The target is an ELMO domain-containing protein from asterids, possibly a single domain of it.

Target sequence: MGWQGSDPSTDFRGGGYVSLENLIFFAKFYLDAFQSLLHKRDGSRAEWEYPFAVAGINLSFMLVQMLDLQSGKPTTMAGIRFLEFLSEDEMAFDNLYCVAFRLMDAQWLAKRASYMEFNDVLKSTRTQLERELALEDVFSVRDLPAYNLLKR

Starting minibinder sequence: HRRRRRREEREERLRELILELLETAIEYDFAQFEYRAASGAERPAIRARLERLERREDELLEEIKAQ

Folding the sequences together gives this model.
């Protein structure tokens, strides 16, 4: 269970309310991309699809860990670059969440993944996001190559 | 004052519609899981539920777009 919101500085520990707010933002600002994830009609799909809610929760946890947000002073490249994005865009986390969800779905399709491969796809998604965050010509979430997936 | 109130009411309705859409999407995922685990005799009823949930999702999406 465990959906909780409390002090803003601690919300990143749980992931429950963070995931819900991430999904509300997603539907509000990127409705077409959100709709494509609901119906999962993009491309050719394997027999099994990942559960929508499990993906949503795990992506929030993955991002919080990847960006080292709970420490307040990240030492990784991804966390440092994200704080720079956040200084210019108060919605940087929500935008990155939407990118991450679409990227995970694209990688699920590309691998023709099944139920047993969910964690492998999540790890692959994290690796790709870390790579993109390190690119020299990326200065905001909108500059990420994977951001183009929200346009579809 | 009325403009601020009306904007707040629209945003509240939008959030409520999105929450219902999320709930419907979660129910759809559970129904798909049930369908795979079901016997052939059980599947027509679950398929009918999946179809109702798809229609509800489409209705909610249309209402959200109208906001």
């Amino acid at each position: 269970m465990g959906w909780q919101g409390s002090d803003p500085s601690t919300d990143f520990r749980g992931g429950g309310y963070v995931s819900l707010e991430n999904l509300i933002f997603f539907a509000k600002f990127y409705l077409d991309a959100f709709q494509s994830l609901l119906h999962k009609r993009d491309g050719s799909r394997a027999e099994w699809e990942y559960p929508f809610a499990v993906a949503g929760i795990n992506l929030s946890f993955m991002l919080v860990q990847m960006l080292d947000l709970q420490s307040g002073k990240p030492t990784t490249m991804a966390g440092i670059r994200f704080l720079e994005f956040l200084s210019e865009d108060e919605m940087a986390f929500d935008n990155l969440y939407c990118v991450a969800f679409r990227l995970m779905d694209a990688q699920w399709l590309a691998k023709r993944a099944s139920y047993m491969e969910f964690n492998d796809v999540l790890k692959s998604t994290r690796t790709q996001l870390e790579r993109e965050l390190a690119l020299e010509d990326v200065f905001s979430v909108r500059d990420l190559p994977a951001y183009n997936l929200l346009k579809r | 004052h009325r403009r601020r109130r009306r904007r707040e009411e629209r945003e509240e309705r939008l959030r409520e519609l999105i929450l219902e859409l999320l709930e419907t999407a979660i129910e759809y995922d559970f129904a798909q899981f049930e369908y795979r685990a079901a016997s052939g005799a059980e599947r027509p009823a679950i398929r009918a539920r999946l179809e109702r949930l798809e229609r509800r999702e489409d209705e909610l999406l249309e209402e959200i777009k109208a906001q």

None of these binders was made or assayed, and every structure and binding effect is a computed prediction.

The first trial put lysine in place of Arg36, in the binder's first helix, and predicted binding stayed about the same. Arginine had rested against the target's Trp48, whereas lysine only grazed Ala46, Glu47 and Glu49 in the same region. The tryptophan contact therefore seemed dispensable, and the starting design remained the incumbent.

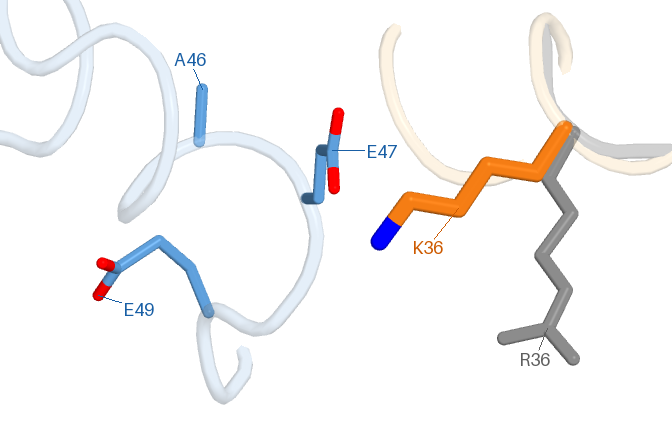
Lysine (orange) in place of Arg36 (gray, from the old binder laid onto the new pose), near the target's Ala46, Glu47 and Glu49 (blue). The close-ups each come from a single predicted structure, whose polar contacts are dashed; some don't hold up in repeat predictions, and the text doesn't count them.

Arginine in place of Lys65, near the end of the second helix, was predicted to improve binding. Both side chains lay against the target's Leu31, but arginine added a salt bridge to Asp32 and a hydrogen bond to Gln35. Its broad guanidinium group can engage several polar partners at once, which probably explains the gain. This design became the incumbent.

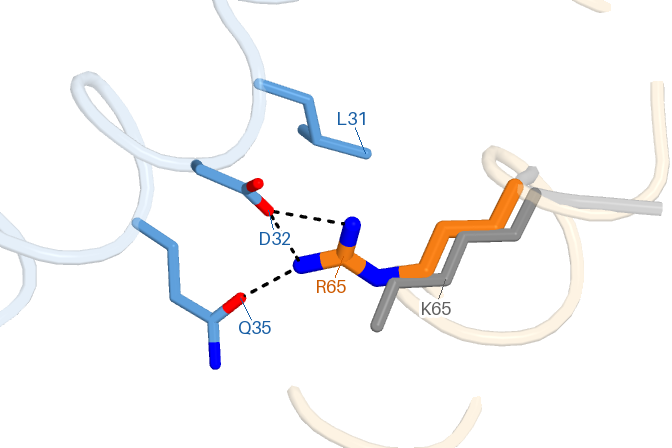
Arginine in place of Lys65, with the target's Leu31, Asp32 and Gln35.

The third trial combined glycine in place of Arg15, serine in place of Asp58 and lysine in place of Arg65. Predicted binding was far weaker. Each substitution removed a salt bridge, to the target's Glu21, Arg41 and Asp32 respectively. Glycine also gave up packing on the target's Ile24 and tends to destabilize helices. The loss could not be apportioned among the three.

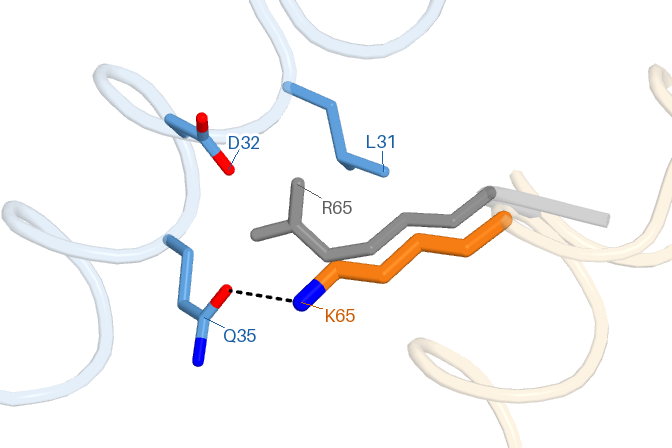
Lysine in place of Arg65, with the target's Leu31, Asp32 and Gln35.

With alanine in place of Leu21, in the first helix, predicted binding was weaker. Leucine had covered the target's Phe34 and Leu38, which a methyl group could not reach. The binder's Leu61 picked up those residues but left the target's Leu31, apparently an inadequate exchange.

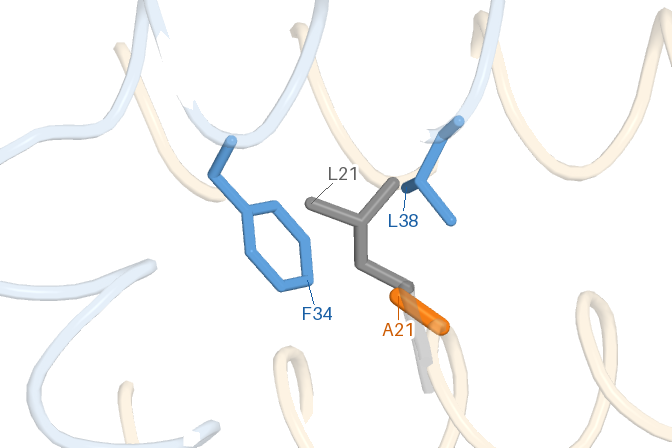
Alanine in place of Leu21, with the target's Phe34 and Leu38.

Valine in place of Leu22, methionine in place of Phe33 and glutamine in place of Leu61 were together predicted to impair binding greatly. The shorter valine kept the target's Leu23 but lost Phe34 and Phe52. Glutamine hydrogen-bonded to the target's Gln35 but lost Leu31, while position 33 had no lasting contact in either form. Reduced hydrophobic packing from both helices was a plausible cause.

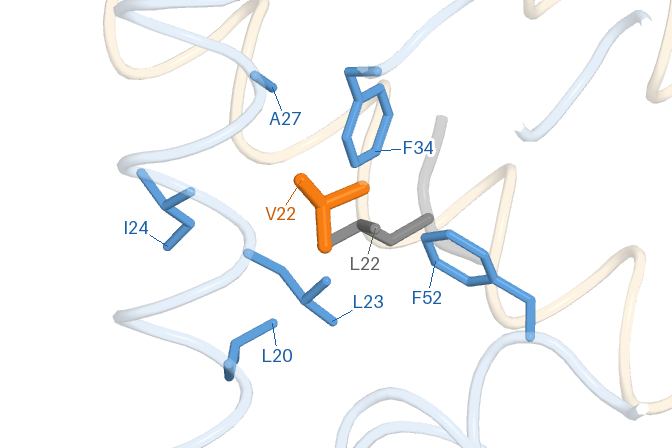
Valine in place of Leu22, with target residues including Leu23, Phe34 and Phe52.

Phenylalanine in place of Leu61 left predicted binding essentially unchanged. The ring retained the target's Leu31 and Gln35 and extended to Phe34 and Leu38, and the binder's Ala25 also met Leu38. The wider contact brought no evident benefit, so the incumbent kept its leucine.

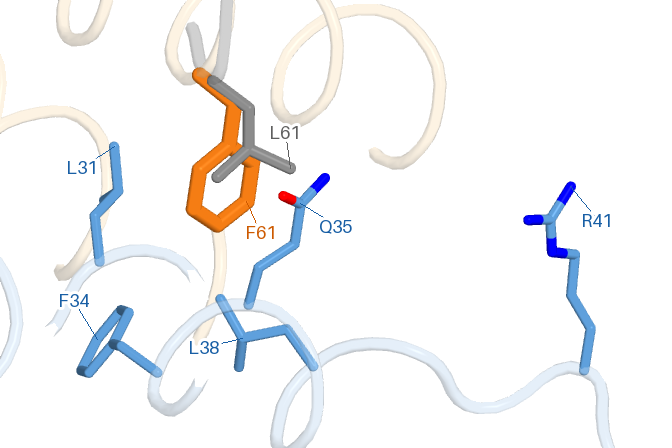
Phenylalanine in place of Leu61, with target residues including Leu31, Phe34, Gln35 and Leu38.

In the seventh trial, lysine in place of Arg15, isoleucine in place of Leu21 and asparagine in place of Glu54 gave weaker predicted binding. Lysine stayed on the target's Ile24 but formed no salt bridge with Glu21, and the binder's Ile18 lost the target's Lys28. Isoleucine preserved leucine's partners, and asparagine gained contact with the target's His39. The missing salt bridge was a reasonable suspect, though it was not tested alone.

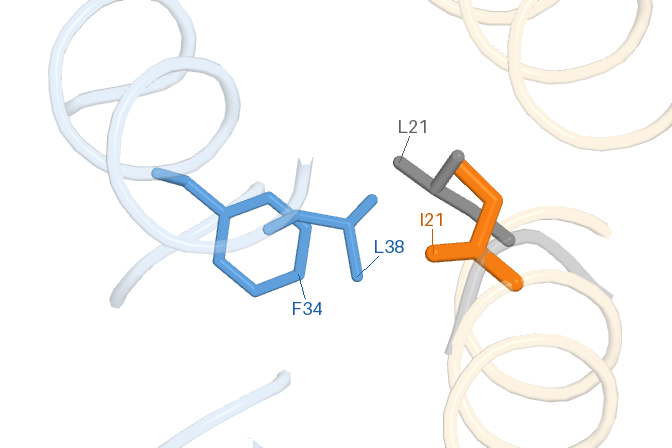
Isoleucine in place of Leu21, with the target's Phe34 and Leu38.

Asparagine in place of Leu19, glutamine in place of Leu22 and glutamine in place of Glu54 were jointly predicted to impair binding. Position 19 lost the target's Ile24, position 22 lost Phe34 and Phe52, and position 54 merely brushed Arg41. The binder shifted, drawing its Leu61 and Ile64 off the target's Leu31. Amides are costly to bury without hydrogen-bond partners, so those at 19 and 22 probably suited this nonpolar surface poorly.

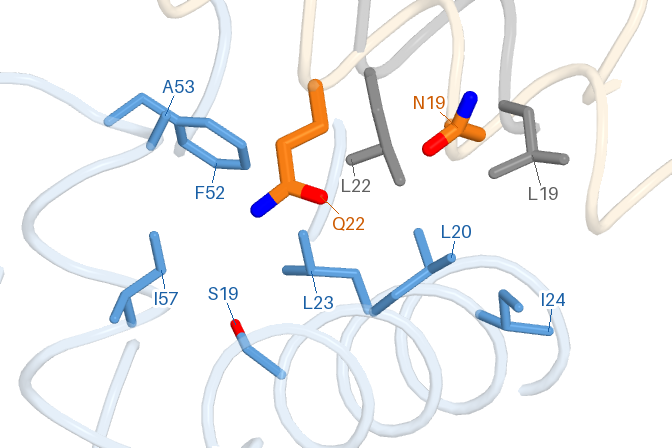
Glutamine in place of Leu22 and asparagine in place of Leu19, with target residues including Leu20, Leu23, Ile24 and Phe52.

Glutamate in place of Leu14, in the first helix, made predicted binding stronger. Leucine had simply packed against the target's Lys28. Glutamate kept that packing and added a salt bridge, suggesting that the lysine was better met by a partner that also answered its charge. The new incumbent carried both Glu14 and Arg65.

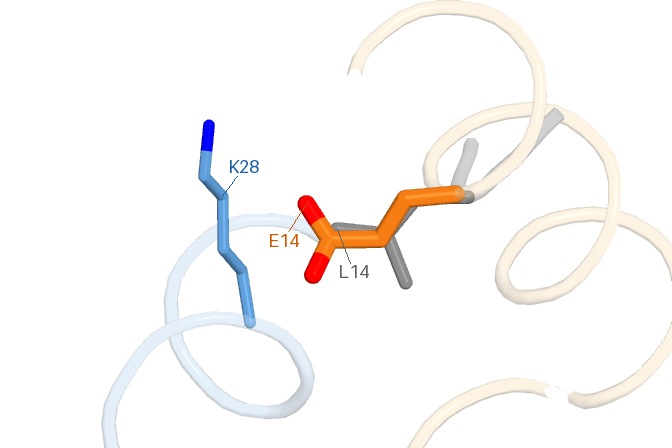
Glutamate in place of Leu14, with the target's Lys28.

The tenth trial returned to phenylalanine in place of Leu61, now on this incumbent, and predicted binding hardly moved. The ring again added the target's Phe34 and Leu38, and the binder's Ala25 again reached Leu38, while its Tyr28 lost the target's His39. The substitution was not kept.

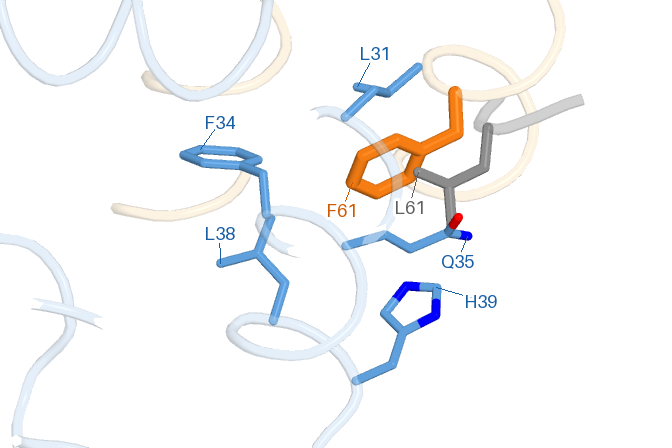
Phenylalanine in place of Leu61, with the target's Leu31, Phe34, Gln35, Leu38 and His39.

Glutamine in place of Glu54, in the second helix, had no appreciable effect on predicted binding. The side chain moved from the target's His39 to Arg41, and the binder's Leu21 gained contact with the target's Leu38. Glutamate had formed no salt bridge in this incumbent, which may explain why its charge was expendable.

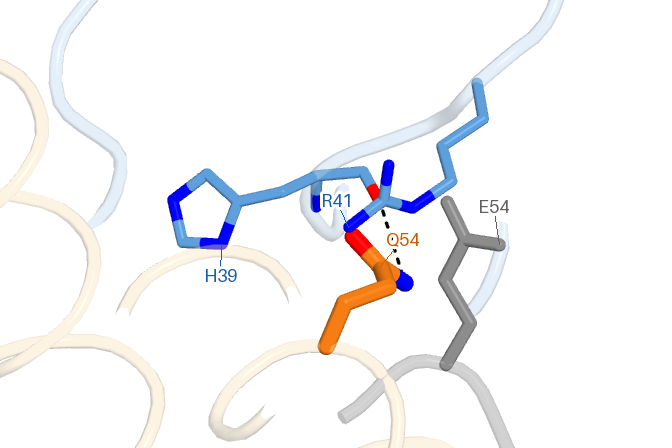
Glutamine in place of Glu54, with the target's His39 and Arg41.

Tryptophan in place of Leu19 was predicted to impair binding. The indole touched the same target residues as leucine, Leu20 and Ile24, so its bulk found no new partner. Elsewhere the binder's Glu14 lost its packing on the target's Lys28, although binder residues Leu21 and Glu54 gained contacts. The large ring may have disturbed the seating of the first helix.

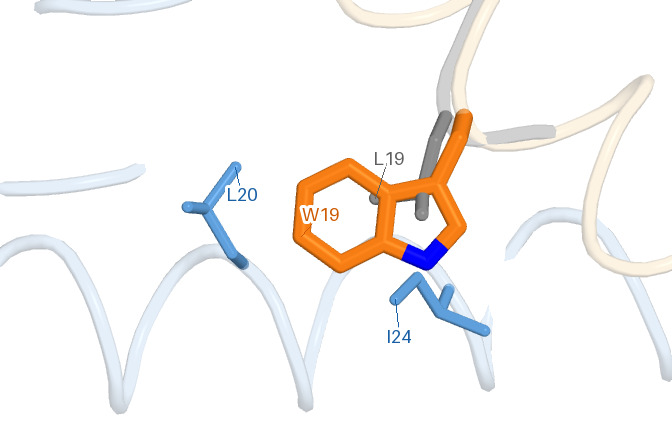
Tryptophan in place of Leu19, with the target's Leu20 and Ile24.

The thirteenth trial introduced isoleucine in place of Ala25, alanine in place of Pro44 and phenylalanine in place of Leu61. Predicted binding was stronger, and all three passed into the new incumbent. Alanine at 25 had touched only the target's Phe52, whereas isoleucine also reached Phe34 and Leu38, the residues onto which Phe61 again spread. The binder's Asp29 and Glu57 gained salt bridges to the target's Arg45, and its Tyr28 moved there from His39. Binder Leu21 lost its packing on Phe34, and Asp29 a backbone hydrogen bond to the target's Ala53.

Position 44 made no lasting target contact, though alanine generally suits a helix better than proline. Since Phe61 alone had changed little, fuller packing at 25, a steadier second helix or the combination could have been responsible.

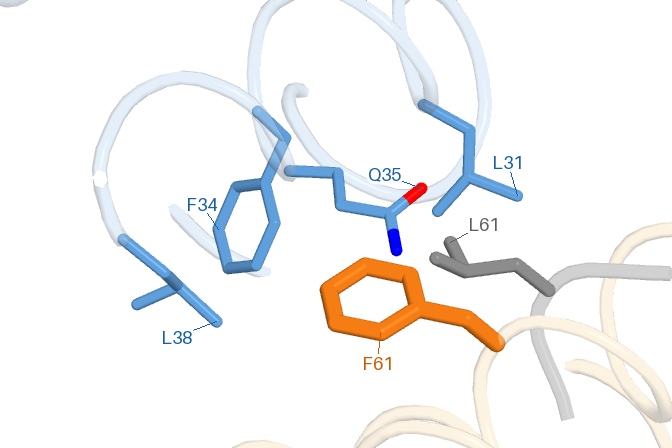
Phenylalanine in place of Leu61, with the target's Leu31, Phe34, Gln35 and Leu38.

With aspartate in place of Glu34, in the first helix, predicted binding held steady and the incumbent stood. Glutamate had only skimmed the target's Met1, so the shorter acid had little to lose by falling out of reach.

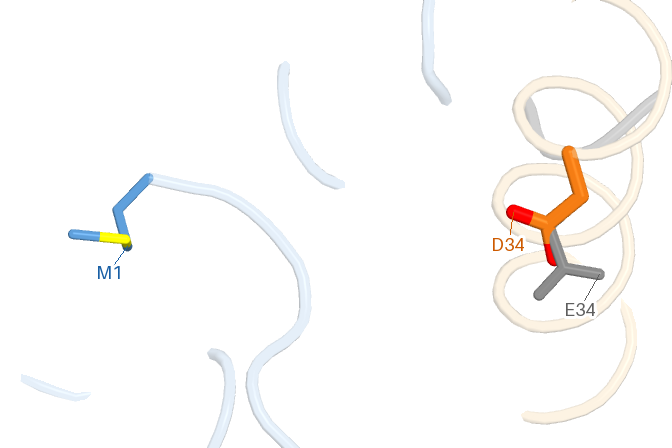
Aspartate in place of Glu34, with the target's Met1.

Tryptophan in place of Tyr28, isoleucine in place of Phe30 and glutamate in place of Gln32 together made little difference to predicted binding. Yet these positions lost their respective target partners: Arg45, Met1 and Trp3, and Ala46. The binder shifted, and its salt bridges to Arg45 disappeared. The contacts did not explain this tolerance, and the substitutions were not retained.

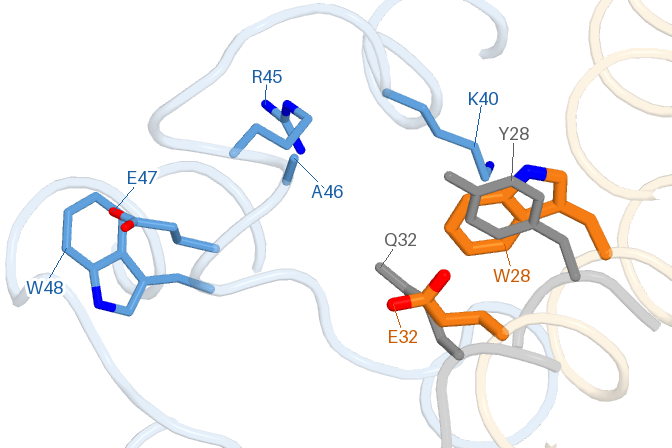
Glutamate in place of Gln32 and tryptophan in place of Tyr28, with target residues including Arg45 and Ala46.

Predicted binding was weaker with tryptophan in place of Asp29, in the first helix. Aspartate had formed a salt bridge with the target's Arg45 and a hydrogen bond to the backbone of Phe52. Tryptophan instead lay against Glu49, Tyr50 and Phe52, and the binder's Glu54 lost its packing on the target's Lys40. A small hydrogen-bond acceptor seemed to suit this site better than a large ring.

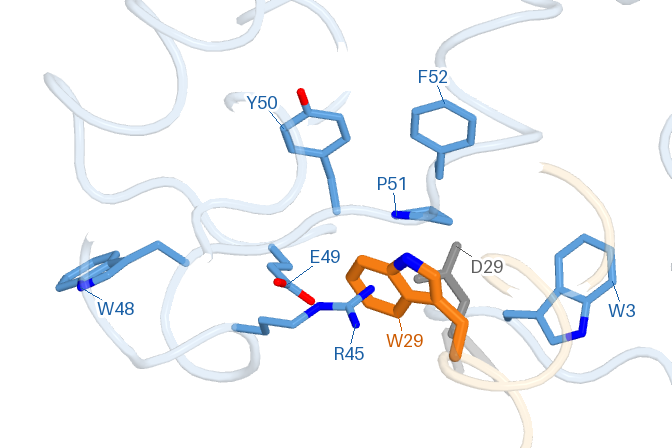
Tryptophan in place of Asp29, with target residues including Arg45, Glu49, Tyr50 and Phe52.

The seventeenth trial used isoleucine in place of Leu22, glutamine in place of Phe33 and valine in place of Phe61, and predicted binding was comparable to the incumbent's. Isoleucine kept the target's Leu23 and traded Phe34 for Pro8, Leu20 and Ile24. Valine held the target's Leu31 and Gln35 but lost Phe34 and Leu38, and glutamine just reached Pro51. The binder's Asp29 exchanged its salt bridge for another backbone hydrogen bond. Gains and losses may have balanced, and the incumbent stayed.

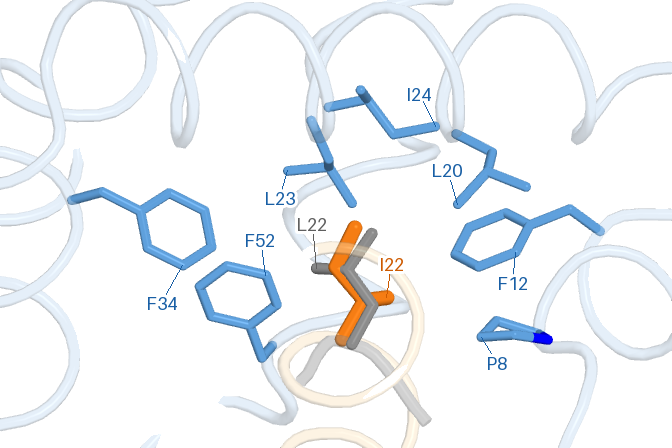
Isoleucine in place of Leu22, with target residues including Pro8, Leu20, Leu23, Ile24 and Phe34.

Asparagine in place of Leu21 was predicted to impair binding, although both residues made only glancing contact with the target's Phe34. The changes lay elsewhere: binder residues Ile26, Asp29 and Glu54 lost packing on Ala53, the salt bridge to Arg45 and packing on Lys40 respectively, though Asp29 gained a backbone hydrogen bond. Taken with the alanine result, this suggested that leucine helped support the surrounding interface.

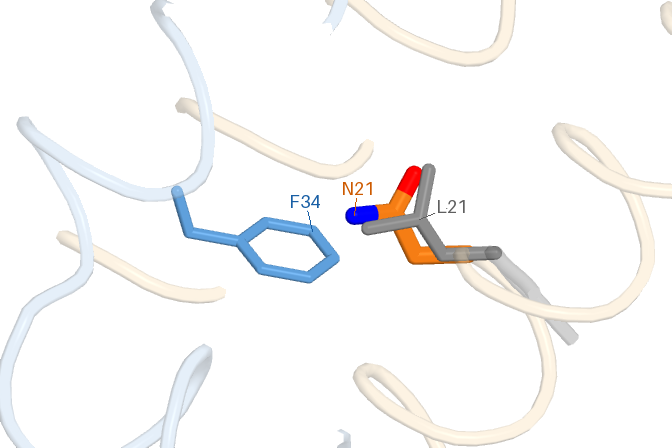
Asparagine in place of Leu21, with the target's Phe34.

Phenylalanine in place of Glu14, phenylalanine in place of Glu34 and histidine in place of Arg65 gave much weaker predicted binding. The ring at 14 packed on the target's Ala27 and Lys28 but could form no salt bridge, and the ring at 34 found no stable partner. Histidine kept the target's Leu31 and Gln35 but lost Asp32. Both salt bridges that had accompanied earlier gains were thus removed, a likely cause, although their shares were not separated.

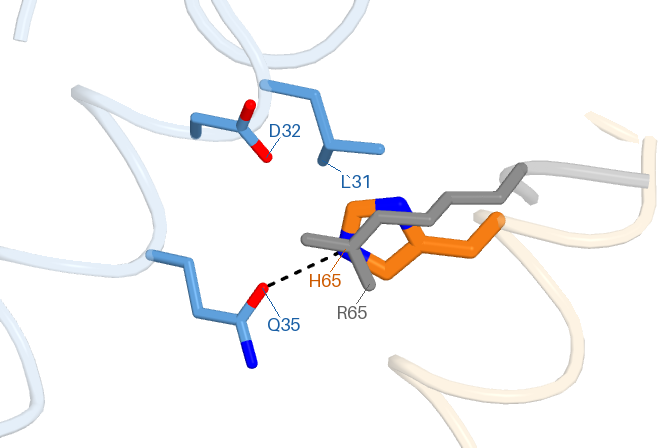
Histidine in place of Arg65, with the target's Leu31, Asp32 and Gln35.

The best design overall came from the thirteenth trial and carried Glu14, Ile25, Ala44, Phe61 and Arg65. Its interface was modelled with confidence, and its predicted binding was far stronger than that of the starting design.

Final sequence: HRRRRRREEREERERELILELLETIIEYDFAQFEYRAASGAERAAIRARLERLERREDELFEEIRAQ

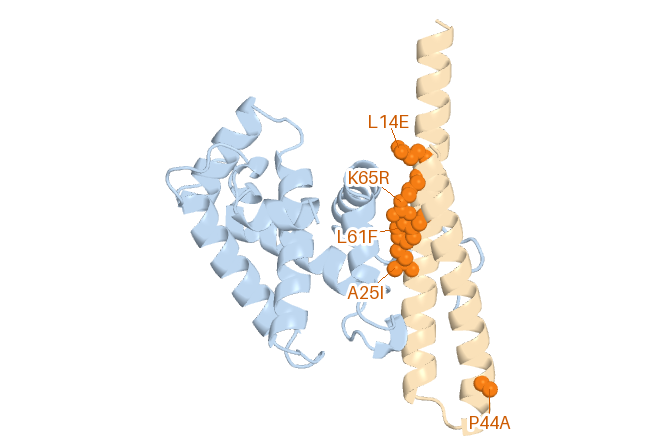
The whole final complex, with the target pale blue, the binder pale orange and the side chains that differ from the start as orange spheres.

The predictions favored a hydrophobic center on the binder. Ile18, Leu19, Leu22 and Ile25 covered the target's Leu20, Leu23, Ile24, Ala27, Phe34, Leu38 and Phe52, with Leu21 apparently in support, while Phe61 and Ile64 covered the target's Leu31. Medium-sized aliphatic side chains suited the first helix, although Ile25 was never tested alone, and position 61 tolerated several nonpolar sizes.

Around that center, the predictions favored complementary charges. The clearest cases were glutamate at binder position 14 for the target's Lys28 and arginine at 65 for its Asp32 and Gln35. Asp29, beside the target's Arg45 and Phe52 backbone, also appeared worth keeping, as did Arg15 opposite Glu21, on less direct evidence. Conservative changes at binder positions 34, 36 and 54 mattered little. The predictions argued against tryptophan at 19 or 29, against alanine or asparagine at 21, and against combinations that put polar residues in the hydrophobic center or stripped the salt bridges at 14, 15 and 65.